# Editing a minibinder against a Vibrio DUF402 protein

The target is a DUF402 domain-containing protein from Vibrio. Its site centres on an exposed β-strand that is rich in histidine at one end, with neighbouring strands on one side and a helix and loop on the other.

Target sequence: MEINKPERKRERWDTHSFYRTTHHLHLTVSGVGGNMIDVLLVECENGKWFIEDSIGDLLDERVFQPLSKDFIEPKFYDDLNIAEKTACEVAAEHLKVSFHDIYPYFEEE

Starting binder, 72 residues: GIKIPRKDLEILKEKLEKLLKYIEKQVDVVEMDMTFEAVDRKKSNIYIVTINVIDKDGYKNKFILKLIVLKN

Here is the predicted structure of the unmutated complex.
Amino acid sequence: MEINKPERKRERWDTHSFYRTTHHLHLTVSGVGGNMIDVLLVECENGKWFIEDSIGDLLDERVFQPLSKDFIEPKFYDDLNIAEKTACEVAAEHLKVSFHDIYPYFEEE
Amino acid sequence: GIKIPRKDLEILKEKLEKLLKYIEKQVDVVEMDMTFEAVDRKKSNIYIVTINVIDKDGYKNKFILKLIVLKN
Repeated sequence: MEINKPERKRERWDTHSFYRTTHHLHLTVSGVGGNMIDVLLVECENGKWFIEDSIGDLLDERVFQPLSKDFIEPKFYDDLNIAEKTACEVAAEHLKVSFHDIYPYFEEE
Repeated sequence: GIKIPRKDLEILKEKLEKLLKYIEKQVDVVEMDMTFEAVDRKKSNIYIVTINVIDKDGYKNKFILKLIVLKN
């Protein structure tokens, strides 16, 4: 499908170019004490998403570390709903808060 | 009528500033449209900024900032 896609040299840290990313959602979750989780939800050309920690201090297998010394390919999620839910799960665990209090598409009834 | 707590507003301004700088580094912006939504939930406030840009080549780009702030 991608007729005009140029030849690409895959470099370890050049993940956005390699997967031809299309959309970015900057997600920040701030806990009661002011601790924050900042992640980037990234859509690739094929419609898959990954979760990125560009700061490098969020150690979690569900989150891609783009500048990690030992490159580990991103874990891909099928759509934004799954990626965002996963990112909120990661944030809830690391901030030690309830997932139900932060996930924006969740009814509190 | 949207009331935004001062704490939340300070975080939102900081993250929005960083996002705008990021966009300027990635895209030669010719037109920019920004929309804002605030959701007051029982245990959290949710703020969503959607930024639509048109670059010098006419391509459309969308950037989203979502800030979730837990209430006490």

All structures and binding effects here come from computation, and none has been measured.

In the starting model, the binder's third strand runs along the exposed strand, with binder I64, K66, I68 and L70 making backbone hydrogen bonds to target H24, H26, T28 and S30. The binder's first helix lies over target H26, T28, M36 and D38, while binder residues 41 to 46 face the target stretch from D101 to E108. Every edit is in the binder, and each mutant is built from and compared with the working design, meaning the best one so far.

## The paired strand and the helix beside it

With S44→H/K66→N/V69→T, predicted binding comes out far weaker than for the working design. Beforehand, binder K66 lies against target L27, forms a salt bridge with E84 and hydrogen-bonds to Y105. Binder S44 bonds to the backbone of target D101, and binder V69 rests on target S30. The mutant cannot be placed reliably, so its contacts are unknown. Asparagine is uncharged and much shorter than lysine, which makes position 66 a reasonable suspect, but the edits cannot be separated.

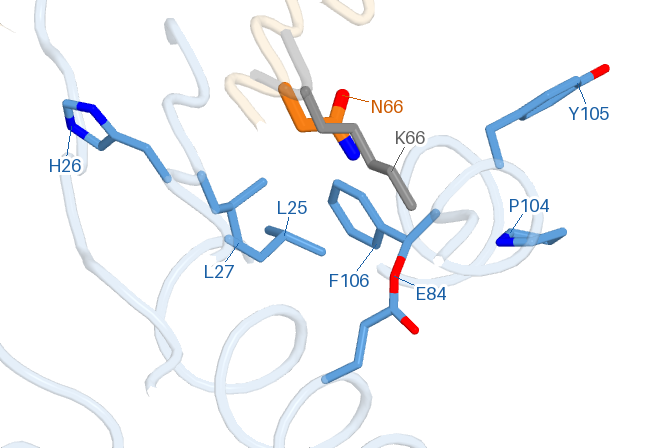
Binder edit K66→N, with the old side chain in gray, the new one in orange, and target residues including L27, E84 and Y105 in blue. These views use one predicted model apiece and draw its polar contacts as dashes; the discussion ignores those that don't recur across predictions.

The I11→V/I68→L/K71→I mutant shows poorer predicted binding. Binder V11 still meets target M36, and position 71 only grazes target V32 either way. Binder L68 keeps the backbone pairing but trades target L27 for Y105. Nearby contacts rearrange, with binder S44 and I46 losing hold of target D101 and P104. Moving the side-chain branch at 68 may spoil the fit, especially as leucine favors strands less than isoleucine does.

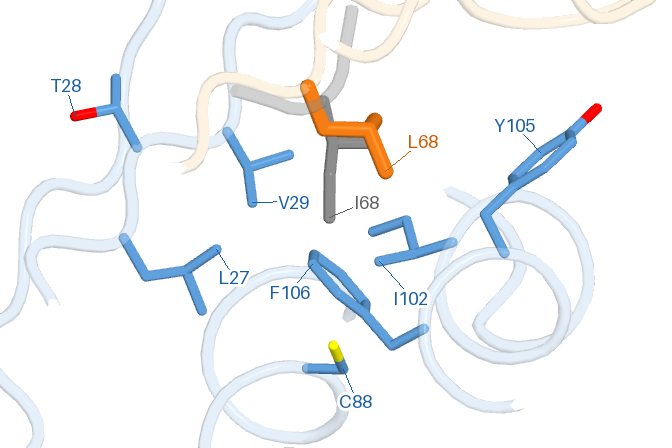
Binder I68→L among target L27, V29, I102 and Y105.

I11→M alone, compared with the working design, produces looser predicted binding. The longer methionine keeps target M36 and also reaches target S30. No contact is lost, so the contacts do not explain the drop.

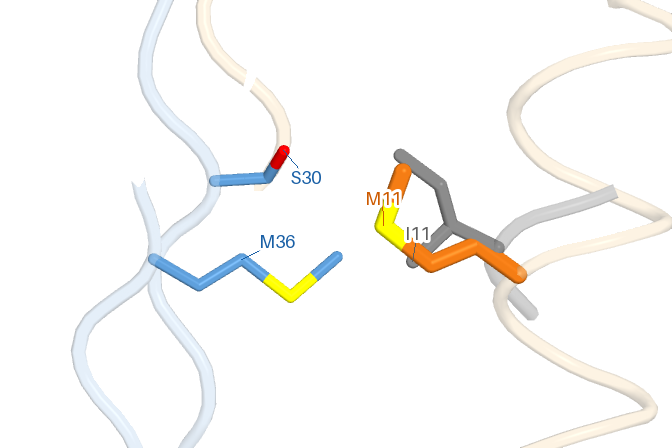
Binder I11→M beside target S30 and M36.

After L67→F, predicted binding looks unchanged. Leucine and phenylalanine both sit against target T28, and the larger ring finds no new partner, so extra bulk seems to buy nothing here.

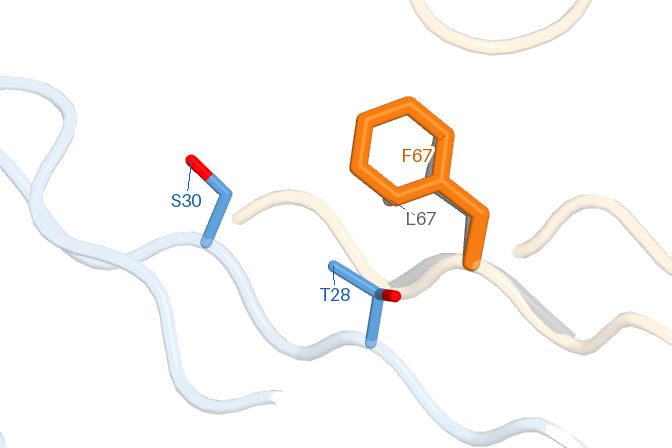
Binder L67→F with target T28 and S30.

With K15→Q/I68→M, modelled binding comes out weaker. Binder Q15 hydrogen-bonds to target H26 and T28 but gives up lysine's salt bridge to target D38, which binder K18 picks up. Binder M68 keeps target L27 and V29 while losing I102, and binder K66 slips off target L27. Either the lost charge or a more flexible side chain in the strand could be responsible.

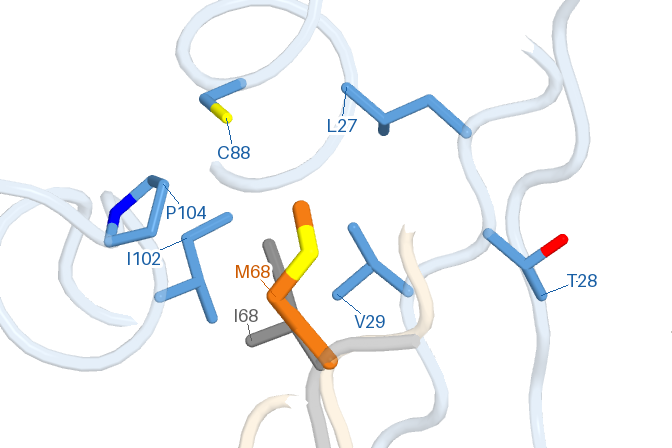
Binder I68→M near target L27, V29, I102 and P104.

The K15→Q/Y22→S/L70→R mutant shows much poorer predicted binding, and no trustworthy model of the complex emerges. In the working design, binder L70 nestles among target G31, V97, D101 and I102, a largely nonpolar spot where arginine's charge could be costly to bury. The mutant also removes the charge that binder K15 offers target D38, and the ring at binder position 22 that skims target H24 and H26, so the blame may be shared.

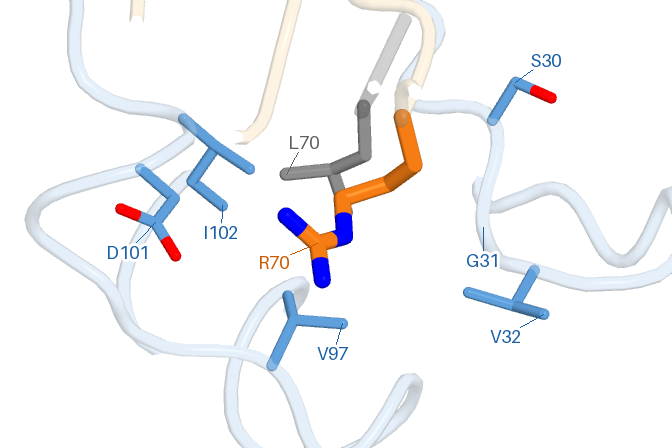
Binder L70→R with target G31, V97, D101 and I102.

Set against the working design, I11→E/K43→N/N45→S produces looser computed binding. Binder E11 hydrogen-bonds to target S30 but no longer covers target M36. Binder N43 adds a hydrogen bond to target D101, and position 45 has no lasting contact in either form. Along the strand, binder I68, V69 and L70 lose their packing against target L27, S30 and I102 respectively, although L70 gains target V29. The new polar contacts apparently do not repay the lost packing.

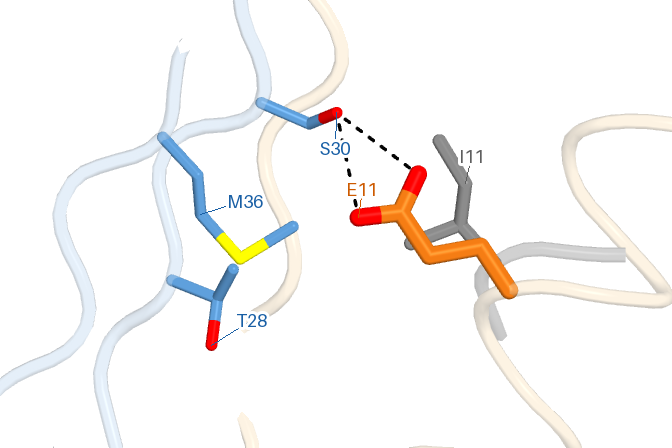
Binder I11→E next to target T28, S30 and M36.

## Around the target's histidines and D101

Binding after L65→F is predicted to stay about the same. Binder L65 only brushes target H26, whereas phenylalanine settles against it. Elsewhere, binder R41 gains hydrogen bonds to the target backbone and binder K15 loses its packing against target T28, so gains and losses may cancel.

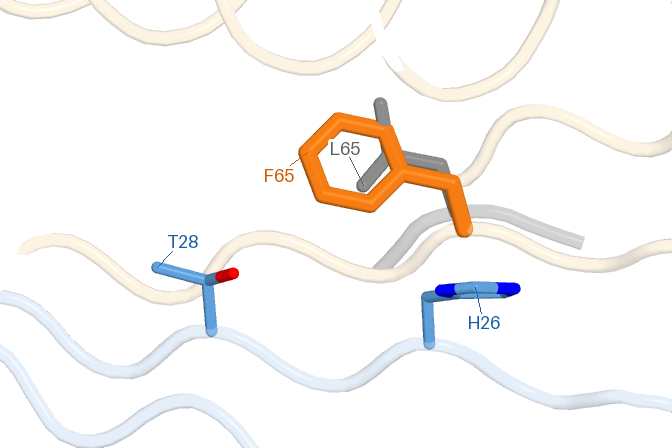
Binder L65→F beside target H26 and T28.

With S44→K/I64→Y, predicted binding comes out about equal to the working design. Binder K44 keeps the hydrogen bond to the backbone of target D101 and lays its long side chain against target D101 and I102. Binder Y64 does what isoleucine does, pairing with target H24 and H26 and touching L25. The added contact at 44 brings no net benefit in this combination.

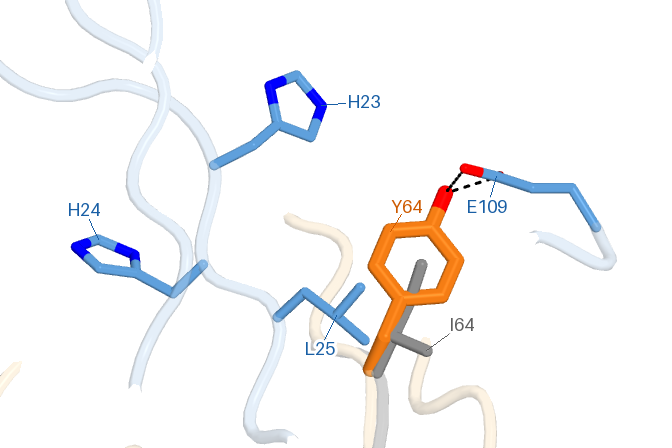
Binder I64→Y with target H23, H24 and L25.

The K43→R/K71→M mutant shows unchanged predicted binding. Arginine preserves the positive charge at 43 and leans on target D101 as lysine does, while position 71 remains at the fringe of target V32. The starting sequence is still the working design.

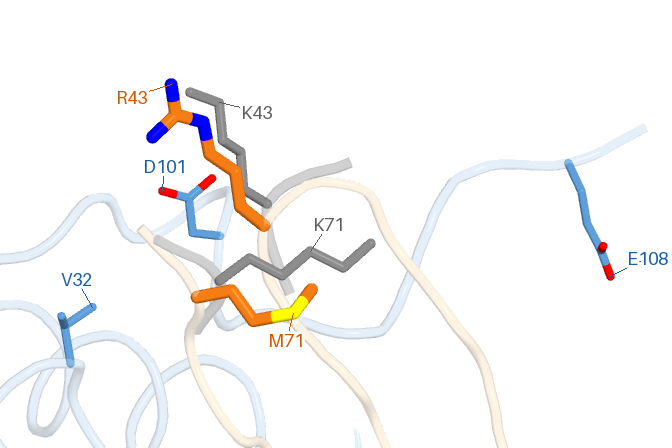
Binder K43→R/K71→M with target V32, D101 and E108.

I11→M/Y22→F/S44→K, compared with the working design, produces tighter predicted binding. Binder M11 touches target S30 and M36. Binder F22, lacking tyrosine's hydroxyl, lies against target H24 and H26, which tyrosine hardly reaches. Binder K44 rests on target D101 and I102 and hydrogen-bonds to the backbone of target H100, D101 and Y103, while binder I68 loses target I102.

Lysine is a sensible partner for the exposed carbonyls at the end of a helix. Still, S44→K is neutral alongside I64→Y, I11→M is unfavorable alone, and Y22→F is never tested alone, so the gain belongs to the combination. All three edits enter the working design.

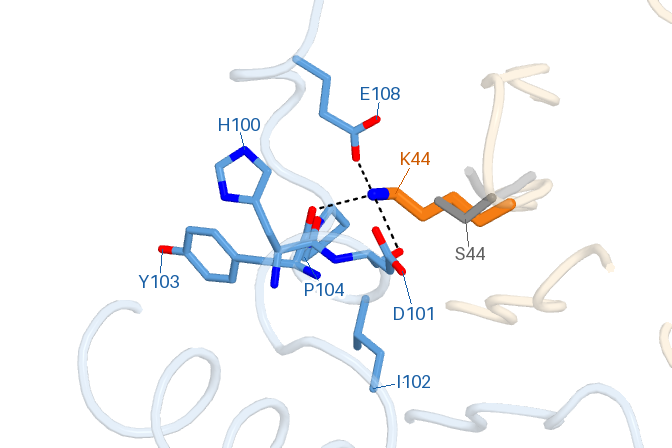
Binder S44→K near target H100, D101, I102 and Y103.

After I64→T, binding is predicted to improve. Threonine keeps the backbone bonds to target H24 and H26 and the contact with L25, and adds a hydrogen bond to target H23. Binder K62 also gains backbone pairing with target T22. Threonine is β-branched like isoleucine, so it probably preserves the strand while placing a hydroxyl within reach of the histidine, a bond the longer tyrosine does not make. This edit is carried forward.

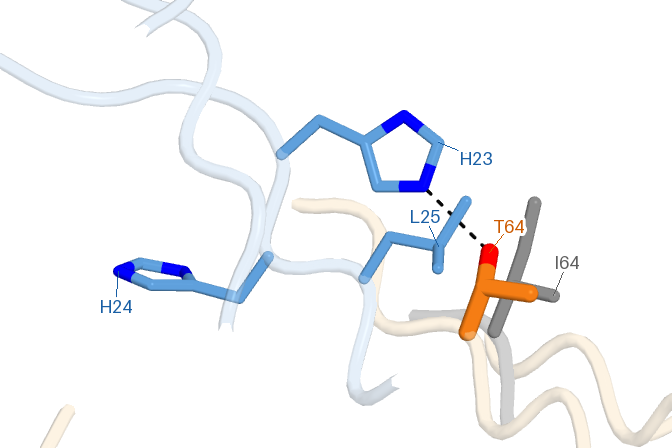
Binder I64→T against target H23, H24 and L25.

With L65→K, computed binding comes out level with the working design. Where leucine scarcely meets target H26, lysine lies along it, hydrogen-bonds to target T28 and forms a salt bridge with target D38. The cost of desolvating and ordering a lysine may offset these contacts. Leucine stays.

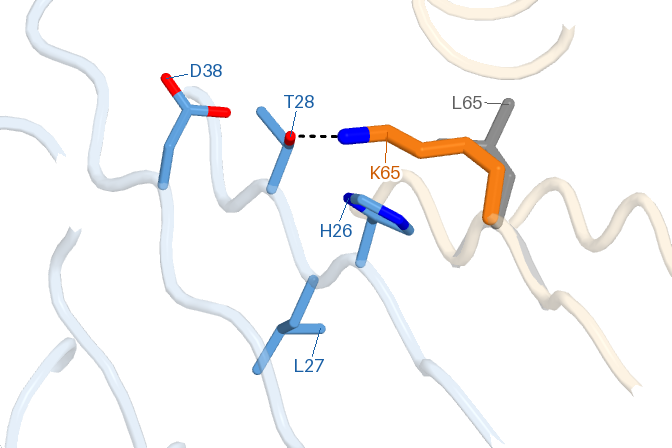
Binder L65→K with target H26, T28 and D38.

## The middle of the strand and the edges of the site

The F22→Y/K66→P/L67→A mutant shows far poorer predicted binding. Proline has no backbone NH to donate, and binder P66 loses the pairing with target H26, along with lysine's links to target E84 and Y105. Binder A67 hardly reaches target T28, binder Y22 hydrogen-bonds to target H24 but leaves H26, and binder M11 comes away from target S30 and M36. The interrupted strand pairing is the likeliest cause, though it is not isolated.

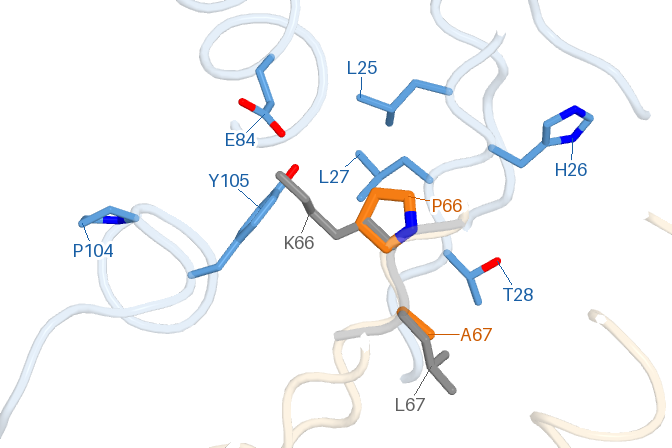
Binder K66→P/L67→A with target H26, T28, E84 and Y105.

V39→E, compared with the working design, produces equivalent predicted binding. Neither side chain makes a persistent contact with the target. Nearby, binder R41 gains hydrogen bonds to the backbone of target P104 and F106 without evident benefit, and the edit is dropped.

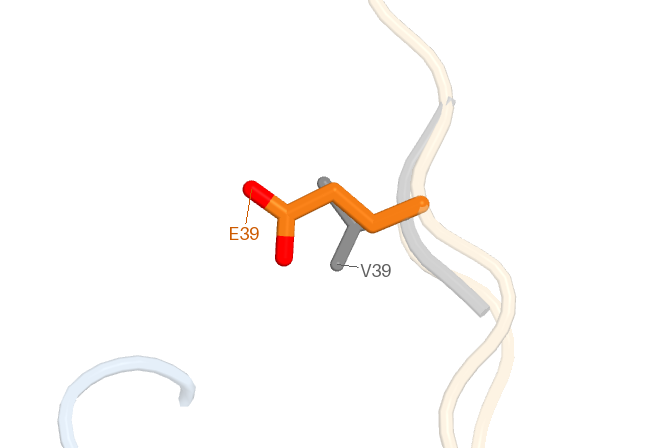
Binder V39→E, with no target residue near enough to be drawn.

After I46→W/K62→E, predicted binding falls sharply. Binder W46 keeps target P104 and adds Y105. Binder E62 still touches target H23 but loses the backbone pairing with target T22 and H24, and binder K43 loses a salt bridge to target D101. Glutamate may fray this end of the strand pairing on an acidic target, or the bulky tryptophan may displace its neighbours.

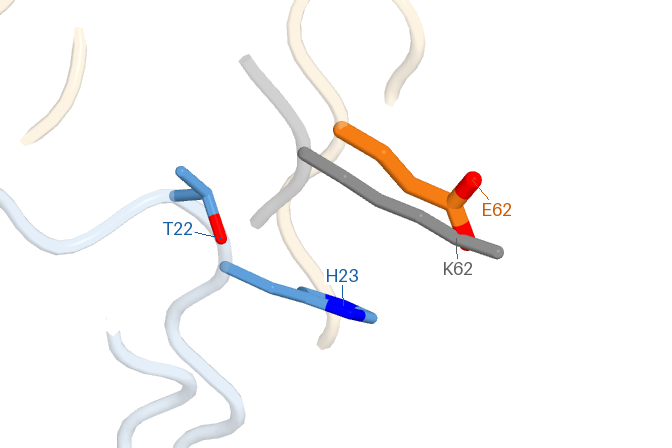
Binder K62→E beside target T22 and H23.

With R41→N/K42→R/L67→A, modelled binding comes out about equal, and the working design stays as it is. Binder R41 by now only skims target F106, and asparagine is just as marginal near target Y105 and E107. Position 42 has no stable contact. Binder A67 largely lets go of target T28, amid scattered gains and losses elsewhere. Tolerating alanine here suggests that it is not the main problem in the earlier proline mutant.

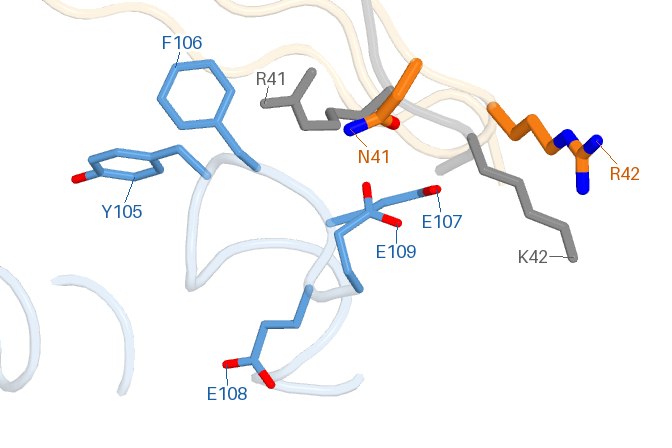
Binder R41→N/K42→R with target Y105, F106, E107 and E108.

The L20→E/N61→H mutant shows better predicted binding. Binder position 20 has no settled target contact before or after, and position 61 only brushes target T21 and T22 with either side chain. Binder L19 even loses its contact with target H26, so the contacts leave this gain unexplained. Both edits are kept.

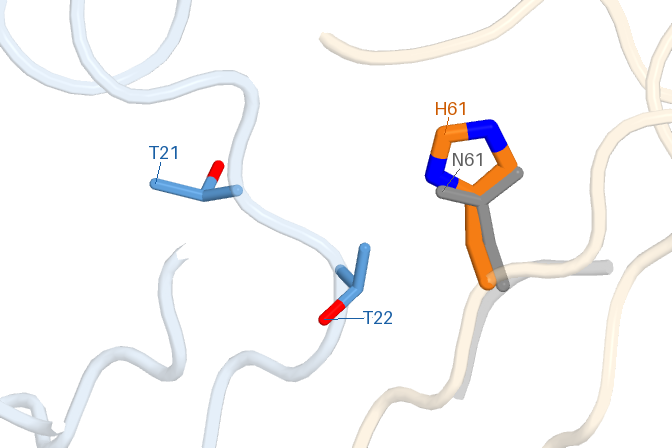
Binder N61→H near target T21 and T22.

## The interface as a whole

The best design overall carries I11→M/L20→E/Y22→F/S44→K/N61→H/I64→T. It is predicted to bind far better than the start, and its interface is modelled with confidence.

Final binder sequence: GIKIPRKDLEMLKEKLEKLEKFIEKQVDVVEMDMTFEAVDRKKKNIYIVTINVIDKDGYKHKFTLKLIVLKN

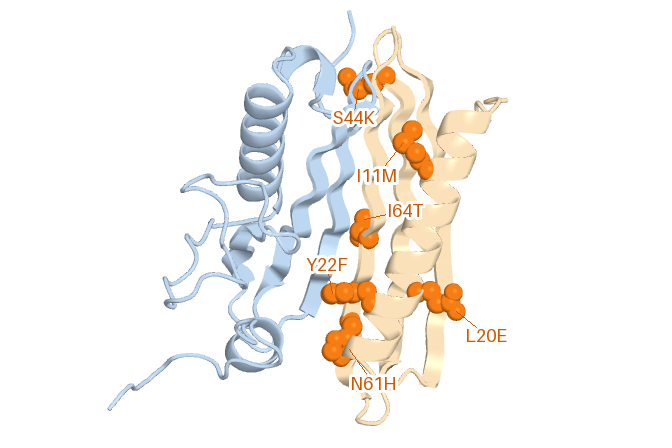
The final complex, with the target in pale blue, the binder in pale orange, and side chains that differ from the start as orange spheres.

The predictions favor an unbroken binder strand, with positions 62, 64, 66, 68 and 70 pairing along target T22 to S30. Its side chains follow the target's chemistry: lysine at 62, a small β-branched hydroxyl side chain at 64 for target H23, lysine at 66 for target E84 and Y105, isoleucine at 68 for target L27 and V29, and leucine at 70 for target V97 and I102. Of these, only threonine at 64 is supported by an isolated edit.

On the flanks, they favor the combination of methionine at 11 over target M36, phenylalanine at 22 against target H24 and H26, and lysine at 44 by the backbone of target D101. In the final model, binder F22 also reaches target H16 and L40, and binder K15 retains its salt bridge to target D38. Binder E20 and H61 are favored as a pair, for unclear reasons. Binder positions 39, 65 and 67 accept the substitutions tried in otherwise compatible mutants, but gain nothing from them.

The changes to avoid are those found in the mutants with the largest predicted losses, each of which carries several edits. The main suspects are proline or asparagine at 66, arginine at 70, and glutamate at 62 together with tryptophan at 46.